# Changes to a minibinder against a Streptomyces HEAT repeat protein

The binder covered a mostly helical surface of a HEAT repeat domain-containing protein from Streptomyces, where hydrophobic patches lay among arginines and acidic side chains.

Target sequence: MEYQKPELVTAEKAAVIFGSGQPREISETLIAASLNLQDREWVEKWLIHFTSHPDSDVRRAAALALGHLARLHRQVSREAVEAVRRLRDDQSLAGAAADALEDVEIFTREP

The starting minibinder had 64 residues and two helices: NPKKLSKLMIEQMIDELEKLIEEFEEAYEEFVSSGGGGDPKIRSELEYAKNALISTADRILRYL

Computed backbone of the complex, before any changes:
């Protein structure tokens, strides 16, 4: 592996934070994972889980993570899209959800 | 109650934007060296790189 923000996240470190971290730590780690980890499906499982978190900042991070995955991998699961689509019902998150869904539309188009 | 992303989350996205600038430069150079994008794939990758820049910058600005 070449130079990449190497101290920020590994799947092992992320899983620890996802299991026991405070909302801010979870949010930051979810964004870092979406940008830096190669295993799209693993990150998707966590973002889906966090779309129902009681803290709205965590739910917002989950929406942003979907957009990052769509851009970086040009593919996201239907389940992840549906989870973020439901966030539109919360007015404070509707903008973030719409942004992520726009990224899905732009970056996962069939050639 | 407008919530903003943490400083670290914004910095991660700015770092991503830097990578996307490099990717756009590469796509643009290939576009130029191909004589202005006659190859649909070269044109499509330039469009992709442009969209990635626009989307990422927009998200950063929205959450400052």
């Amino acid at each position: 592996m070449e130079y990449q923000k190497p101290e920020l996240v590994t799947a092992e470190k992320a899983a620890v934070i996802f299991g026991s971290g405070q909302p801010r730590e979870i949010s930051e780690t979810l964004i870092a994972a979406s940008l830096n980890l190669q295993d799209r499906e693993w990150v998707e499982k966590w973002l889906i889980h966090f779309t129902s978190h009681p803290d709205s900042d965590v739910r917002r991070a989950a929406a942003l993570a979907l957009g990052h995955l769509a851009r970086l991998h040009r593919q996201v699961s239907r389940e992840a899209v549906e989870a973020v689509r439901r966030l539109r019902d919360d007015q404070s998150l509707a903008g973030a959800a719409a942004d992520a869904l726009e990224d899905v539309e732009i970056f996962t188009r069939e050639p | 109650n407008p919530k903003k992303l943490s400083k670290l989350m914004i910095e991660q996205m700015i770092d991503e934007l830097e990578k996307l600038i490099e990717e756009f430069e590469e796509a643009y150079e290939e576009f130029v060296s191909s004589g202005g994008g006659g190859d649909p794939k070269i044109r499509s990758e330039l469009e992709y790189a442009k969209n990635a820049l626009i989307s990422t910058a927009d998200r950063i600005l929205r959450y400052l």

All structures and effects on binding described here were computed, and only experiments could confirm them. Each round altered the best design so far, called the reference. Changes always refer to the binder, and the target's residues are labelled as such.

Round 1. In p.Leu8Asp/p.Glu11Tyr/p.Met13Thr, all on the first helix, Leu8 had rested against target Glu28 and Met13 against target His68, while Glu11 had no regular partner. The variant ranked far lower and could not be placed reliably. An aspartate beside target Glu28, or lost methionine packing, may have been responsible.

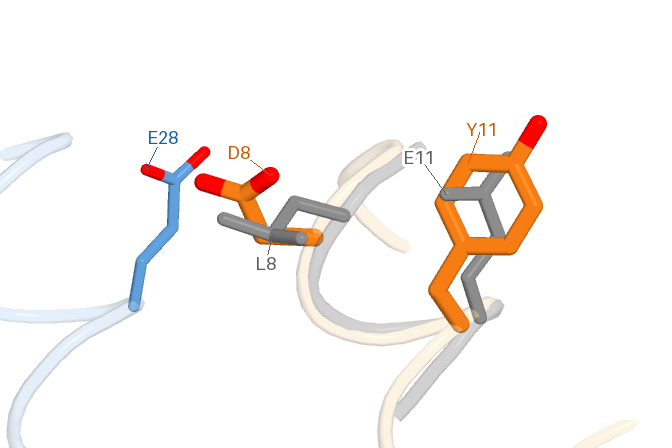
p.Leu8Asp/p.Glu11Tyr on the reference pose near target Glu28, with old side chains gray, new ones orange and target residues blue. Throughout, dashed lines are the polar contacts of just the one model drawn; the text goes by what most predictions agree on, which may be fewer bonds.

Round 2. Before p.Gln12Met/p.Tyr48Trp, Gln12 touched target Ala32, and Tyr48, on the second helix, lay against target Arg74 and Phe107 while hydrogen-bonding to the target's Arg71 backbone. Predicted affinity increased, making this the reference. Met12 reached target Pro6, Glu28, Ile31 and Ala32. That broader packing plausibly outweighed the loss of the tyrosine's hydrogen bond and of binder Asp15's salt bridge to target Lys5.

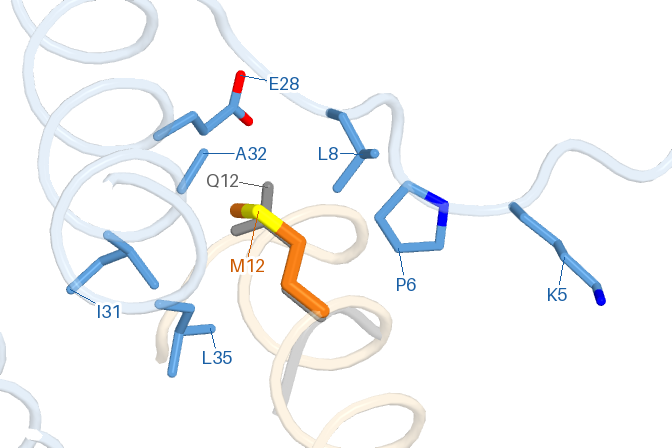
p.Gln12Met among target Pro6, Glu28, Ile31 and Ala32.

Round 3. The pair p.Leu5Ile/p.Lys19Asp replaced a loop leucine touching target Leu64 and a first-helix lysine grazing target Asn36. This was a far poorer predicted binder, with no dependable placement. Isoleucine's branching near the backbone might have fitted badly, but the charge reversal could also have mattered.

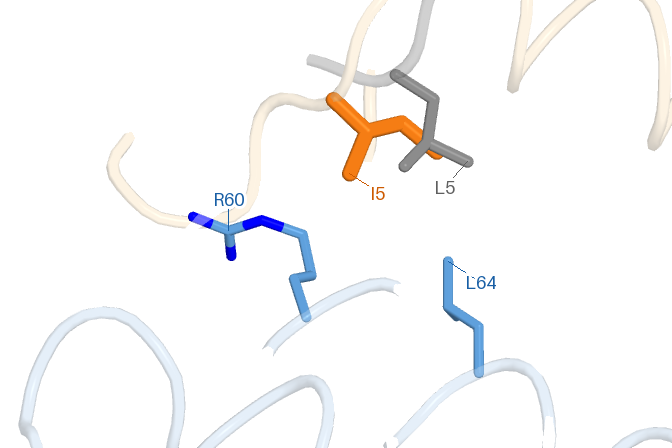
p.Leu5Ile near target Arg60 and Leu64.

Round 4. In p.Lys3Asn/p.Glu16Gln/p.Leu20Phe, Lys3 had touched target Arg60, Glu16 had met target Leu35 and salt-bridged target Arg71, and Leu20 had brushed that same arginine. The variant ranked lower. Asn3 hydrogen-bonded to target Arg60 and Phe20 met target Arg71 and Leu72, but neutral Gln16 lost the salt bridge, a likely cost.

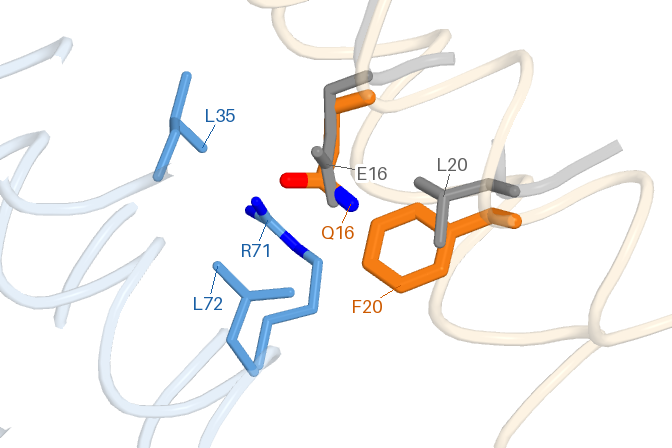
p.Glu16Gln/p.Leu20Phe beside target Leu35, Arg71 and Leu72.

Round 5. The changes p.Glu11Ala/p.Glu16Asn removed an unengaged glutamate and the one paired with target Arg71. They were predicted to impair binding. Ala11 skimmed target Pro6, while Asn16 still touched target Leu35 and hydrogen-bonded to target Arg71. A neutral hydrogen bond seemed a poor substitute for a charge pair.

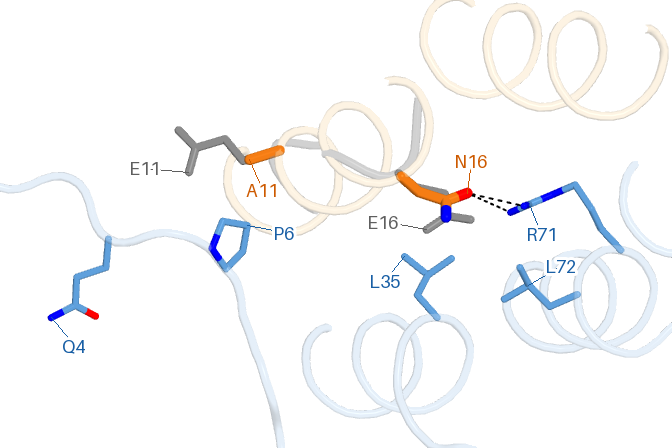
p.Glu11Ala/p.Glu16Asn with target Pro6, Leu35 and Arg71.

Round 6. With p.Ser6Tyr/p.Leu8Tyr/p.Ala52Leu, larger residues replaced Ser6 and Leu8, both against target Glu28, and Ala52, against target Arg71 and Phe107. Predicted affinity decreased. The binder shifted and lost the serine's hydrogen bond. Tyr6 met target Arg60 and Leu64, Tyr8 target Glu28 and Ile31, and Leu52 target Arg71 and Leu72. The added bulk may have prevented the earlier fit.

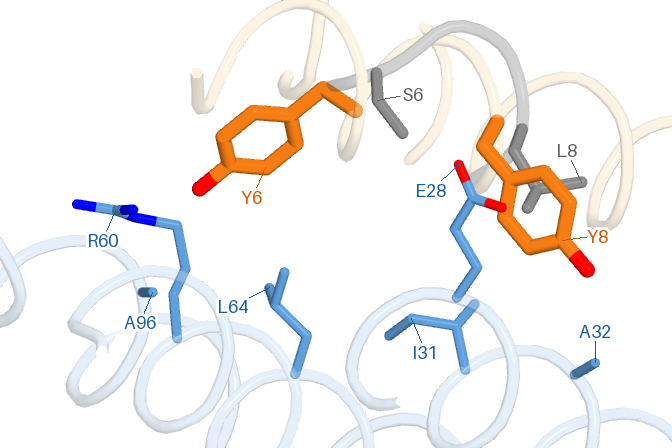
p.Ser6Tyr/p.Leu8Tyr near target Glu28, Ile31, Arg60 and Leu64, with the reference laid onto the new pose.

Round 7. Before p.Leu8His/p.Thr56Glu, Leu8 lay against target Glu28 and Thr56 just reached target Arg71. By the model, the variant was much less likely to bind. His8 touched target Pro6 and Glu28, and Glu56 gained a hydrogen bond to target His68 and a salt bridge to target Arg71. Binder Ser6 and Met9 lost some packing, but the contacts did not explain so large a drop.

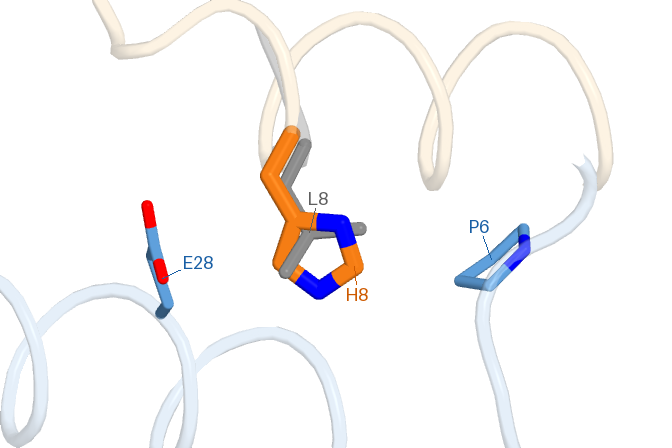
p.Leu8His beside target Pro6 and Glu28.

Round 8. The pair p.Glu45Lys/p.Arg62Leu altered second-helix residues salt-bridged to target Arg74 and Asp99, respectively. Predicted affinity decreased sharply. The binder moved, with Lys45 unengaged and Leu62 only grazing target Leu64. Losing complementary charges probably cost more than a new bridge from binder Glu23 to target Arg74 returned.

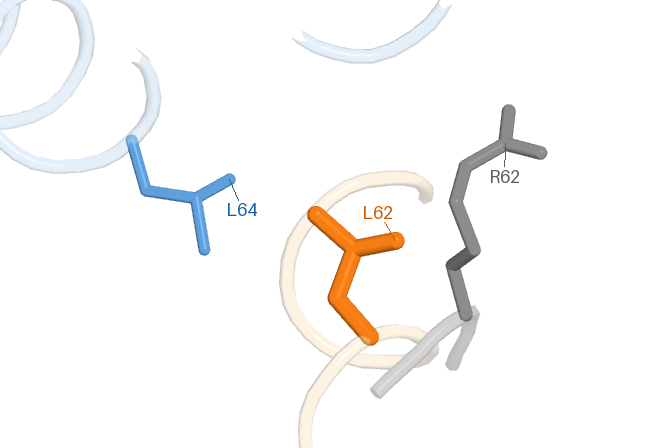
p.Arg62Leu near target Leu64, with the reference laid onto the new pose.

Round 9. In p.Lys3Asp/p.Glu16Trp/p.Trp48Asp, the old residues had engaged target Arg60, Arg71 and Arg74, respectively. The result was a far poorer predicted binder whose position was uncertain. Removing both a salt bridge and aromatic packing was a plausible cause.

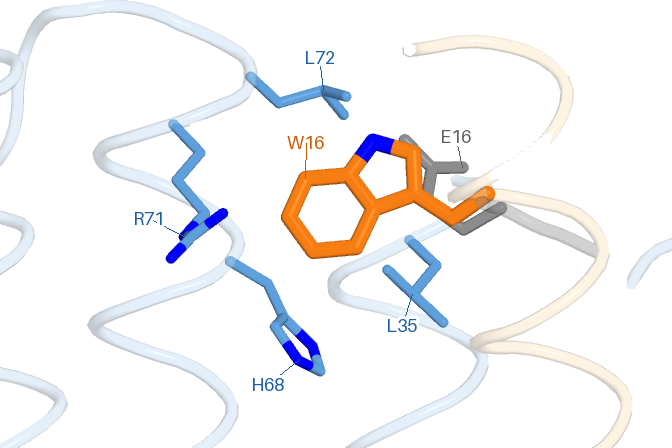
p.Glu16Trp among target Leu35, His68, Arg71 and Leu72.

Round 10. Near the amino terminus, p.Lys3His/p.Lys7Pro replaced a lysine against target Arg60 and another with no lasting contact. The variant ranked higher and became the reference. His3 hydrogen-bonded to target Arg60 and touched target Ser92, while Pro7 brushed target Arg24. The histidine's contacts, or less positive charge near these arginines, may have helped.

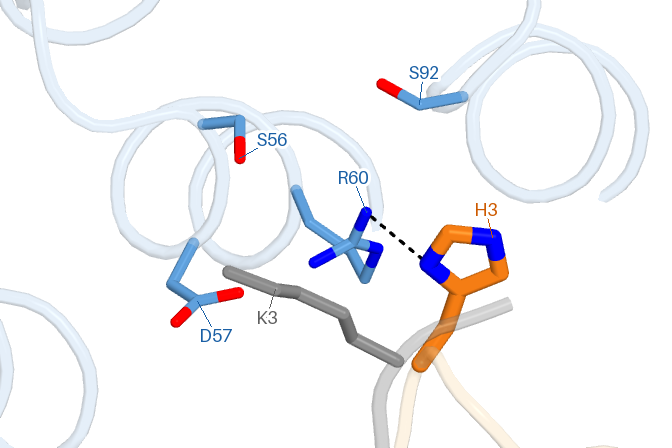
p.Lys3His with target Asp57, Arg60 and Ser92.

Round 11. Before p.Leu5Asn/p.Tyr63Ile, both residues touched target Leu64, and Tyr63 also lay against target Arg60 and hydrogen-bonded to target Asp99. The changes were predicted to impair binding severely. Neither replacement held a contact, and binder His3 lost its partners too, suggesting that the original pair helped seat the binder's two ends.

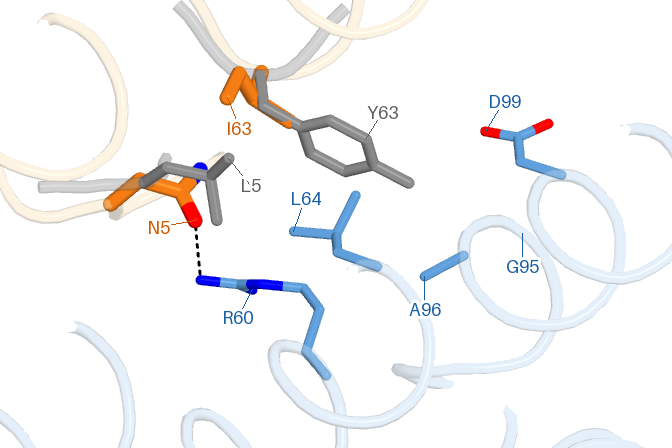
p.Leu5Asn/p.Tyr63Ile near target Arg60, Leu64 and Asp99.

Round 12. The changes p.Glu45Gln/p.Trp48Asp replaced the glutamate paired with target Arg74 and the ring lying against target Arg74 and Phe107. This design ranked far lower. Gln45 was unengaged and Asp48 took over the salt bridge, so the charge pair apparently could not make up for the missing ring.

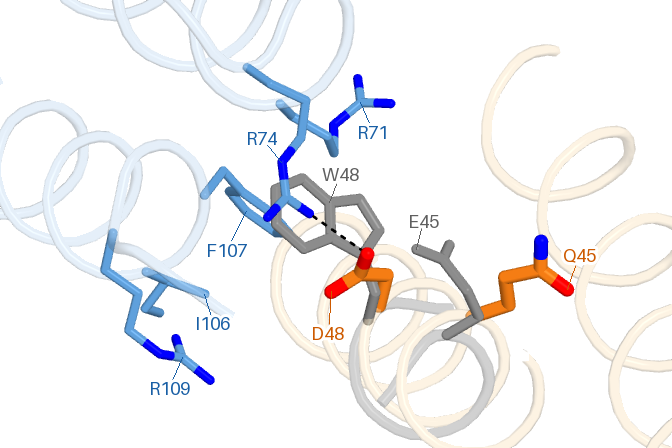
p.Glu45Gln/p.Trp48Asp beside target Arg74 and Phe107.

Round 13. In p.Pro7Asp/p.Trp48Tyr/p.Leu53Val, Pro7 had skimmed target Arg24, Trp48 had covered target Arg74 and Phe107, and Leu53 had no regular target partner. This better predicted binder became the reference. The restored Tyr48 kept the packing and hydrogen-bonded to target Arg74 and the target's Arg71 backbone. Those bonds offered a likely explanation, although Asp7 and Val53, both unengaged, could have acted indirectly.

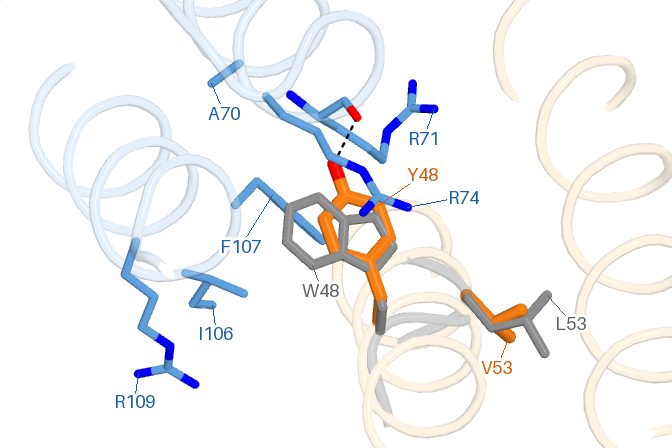
p.Trp48Tyr/p.Leu53Val with target Arg71, Arg74 and Phe107.

Round 14. Before p.Asn51Phe/p.Arg59Tyr, Asn51 touched target Ile106 and Phe107, and Arg59 formed salt bridges with target Asp99, Glu102 and Asp103. Predicted affinity decreased greatly, and no reliable arrangement emerged. Depriving that acidic cluster of its arginine was a probable cause, though phenylalanine's bulk may have contributed.

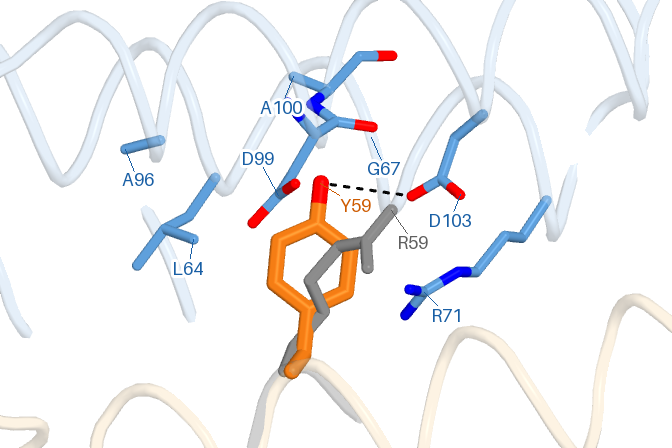
p.Arg59Tyr near target Arg71, Asp99 and Asp103.

Round 15. The pair p.His3Asn/p.Leu8Lys replaced the histidine at target Arg60 and Ser92 and the leucine at target Glu28. The ranking was essentially unchanged, and the reference stayed. Asn3 still hydrogen-bonded to target Arg60 and Lys8 lay against target Glu28, so both seemed adequate substitutes, even as binder Tyr48 lost its hydrogen bond to target Arg74.

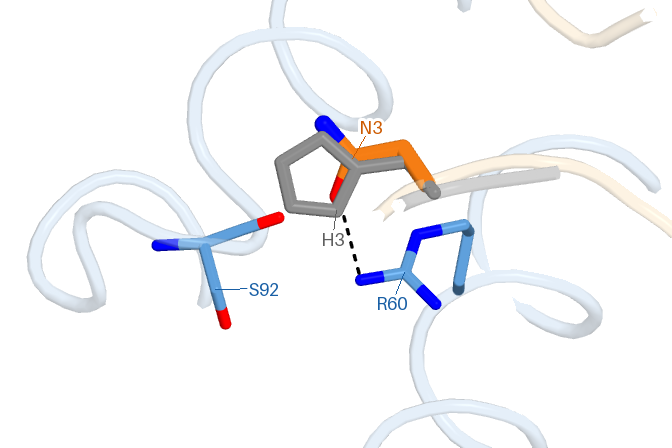
p.His3Asn beside target Arg60 and Ser92.

Round 16. In p.Leu8Val/p.Tyr48Arg, Leu8 had touched target Glu28, and Tyr48 target Arg71, Arg74 and Phe107. The model rated this variant much less likely to bind. Val8 kept the leucine's contact. Arg48 retained packing and hydrogen-bonded to the target backbone at Phe107 and Arg109, but its positive charge sat close to target Arg74, probably repelling it.

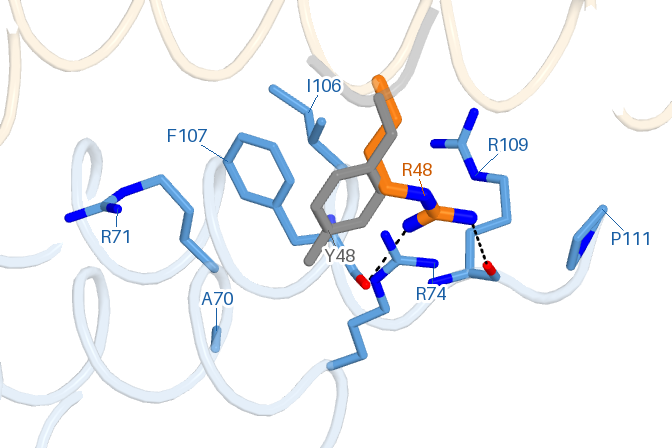
p.Tyr48Arg among target Arg74, Phe107 and Arg109.

Round 17. On the first helix, p.Asp7Leu/p.Lys19Glu replaced an unengaged aspartate and the lysine grazing target Asn36. The variant ranked lower. Neither new residue made a lasting contact, so the interface offered no clear explanation.

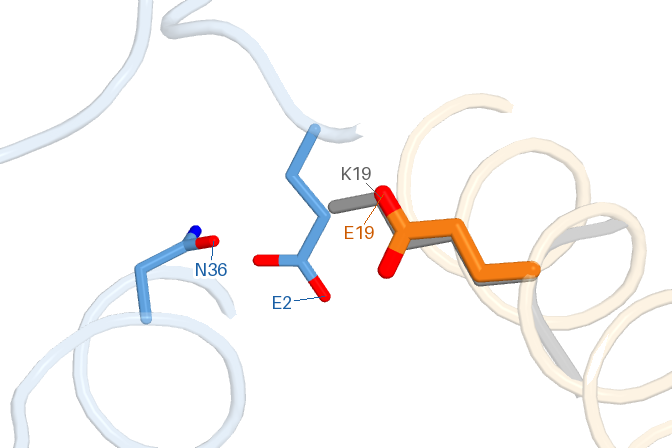
p.Lys19Glu near target Glu2 and Asn36.

The best design came from round 13 and ranked far higher than the start, differing from it by p.Lys3His/p.Lys7Asp/p.Gln12Met/p.Leu53Val. Its interface was predicted with confidence.

Final sequence: NPHKLSDLMIEMMIDELEKLIEEFEEAYEEFVSSGGGGDPKIRSELEYAKNAVISTADRILRYL

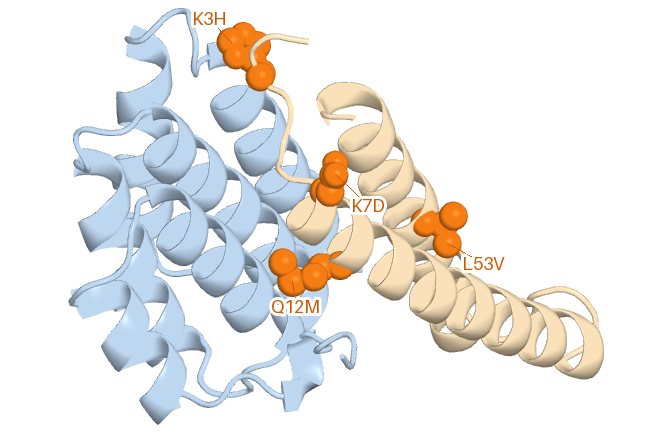
The final complex, with the target pale blue, the binder pale orange and side chains differing from the start as orange spheres.

Overall, the predictions favored a binder that matched the target's charges: Glu16 and Glu45 facing target Arg71 and Arg74, and Arg59 and Arg62 facing the acidic cluster around target Asp99. They also favored hydrophobic Met9 and Met12 over target Ile31, Leu5 and Tyr63 over target Leu64, and an aromatic ring at binder position 48, probably best a tyrosine, against target Arg74 and Phe107. At binder position 3, histidine or asparagine supplied a hydrogen bond to target Arg60.

Because the changes came in groups, each preference remained an inference. The predictions argued against removing those salt bridges, putting either charge at binder position 48, making position 19 acidic, or enlarging positions 6, 8 and 52 together.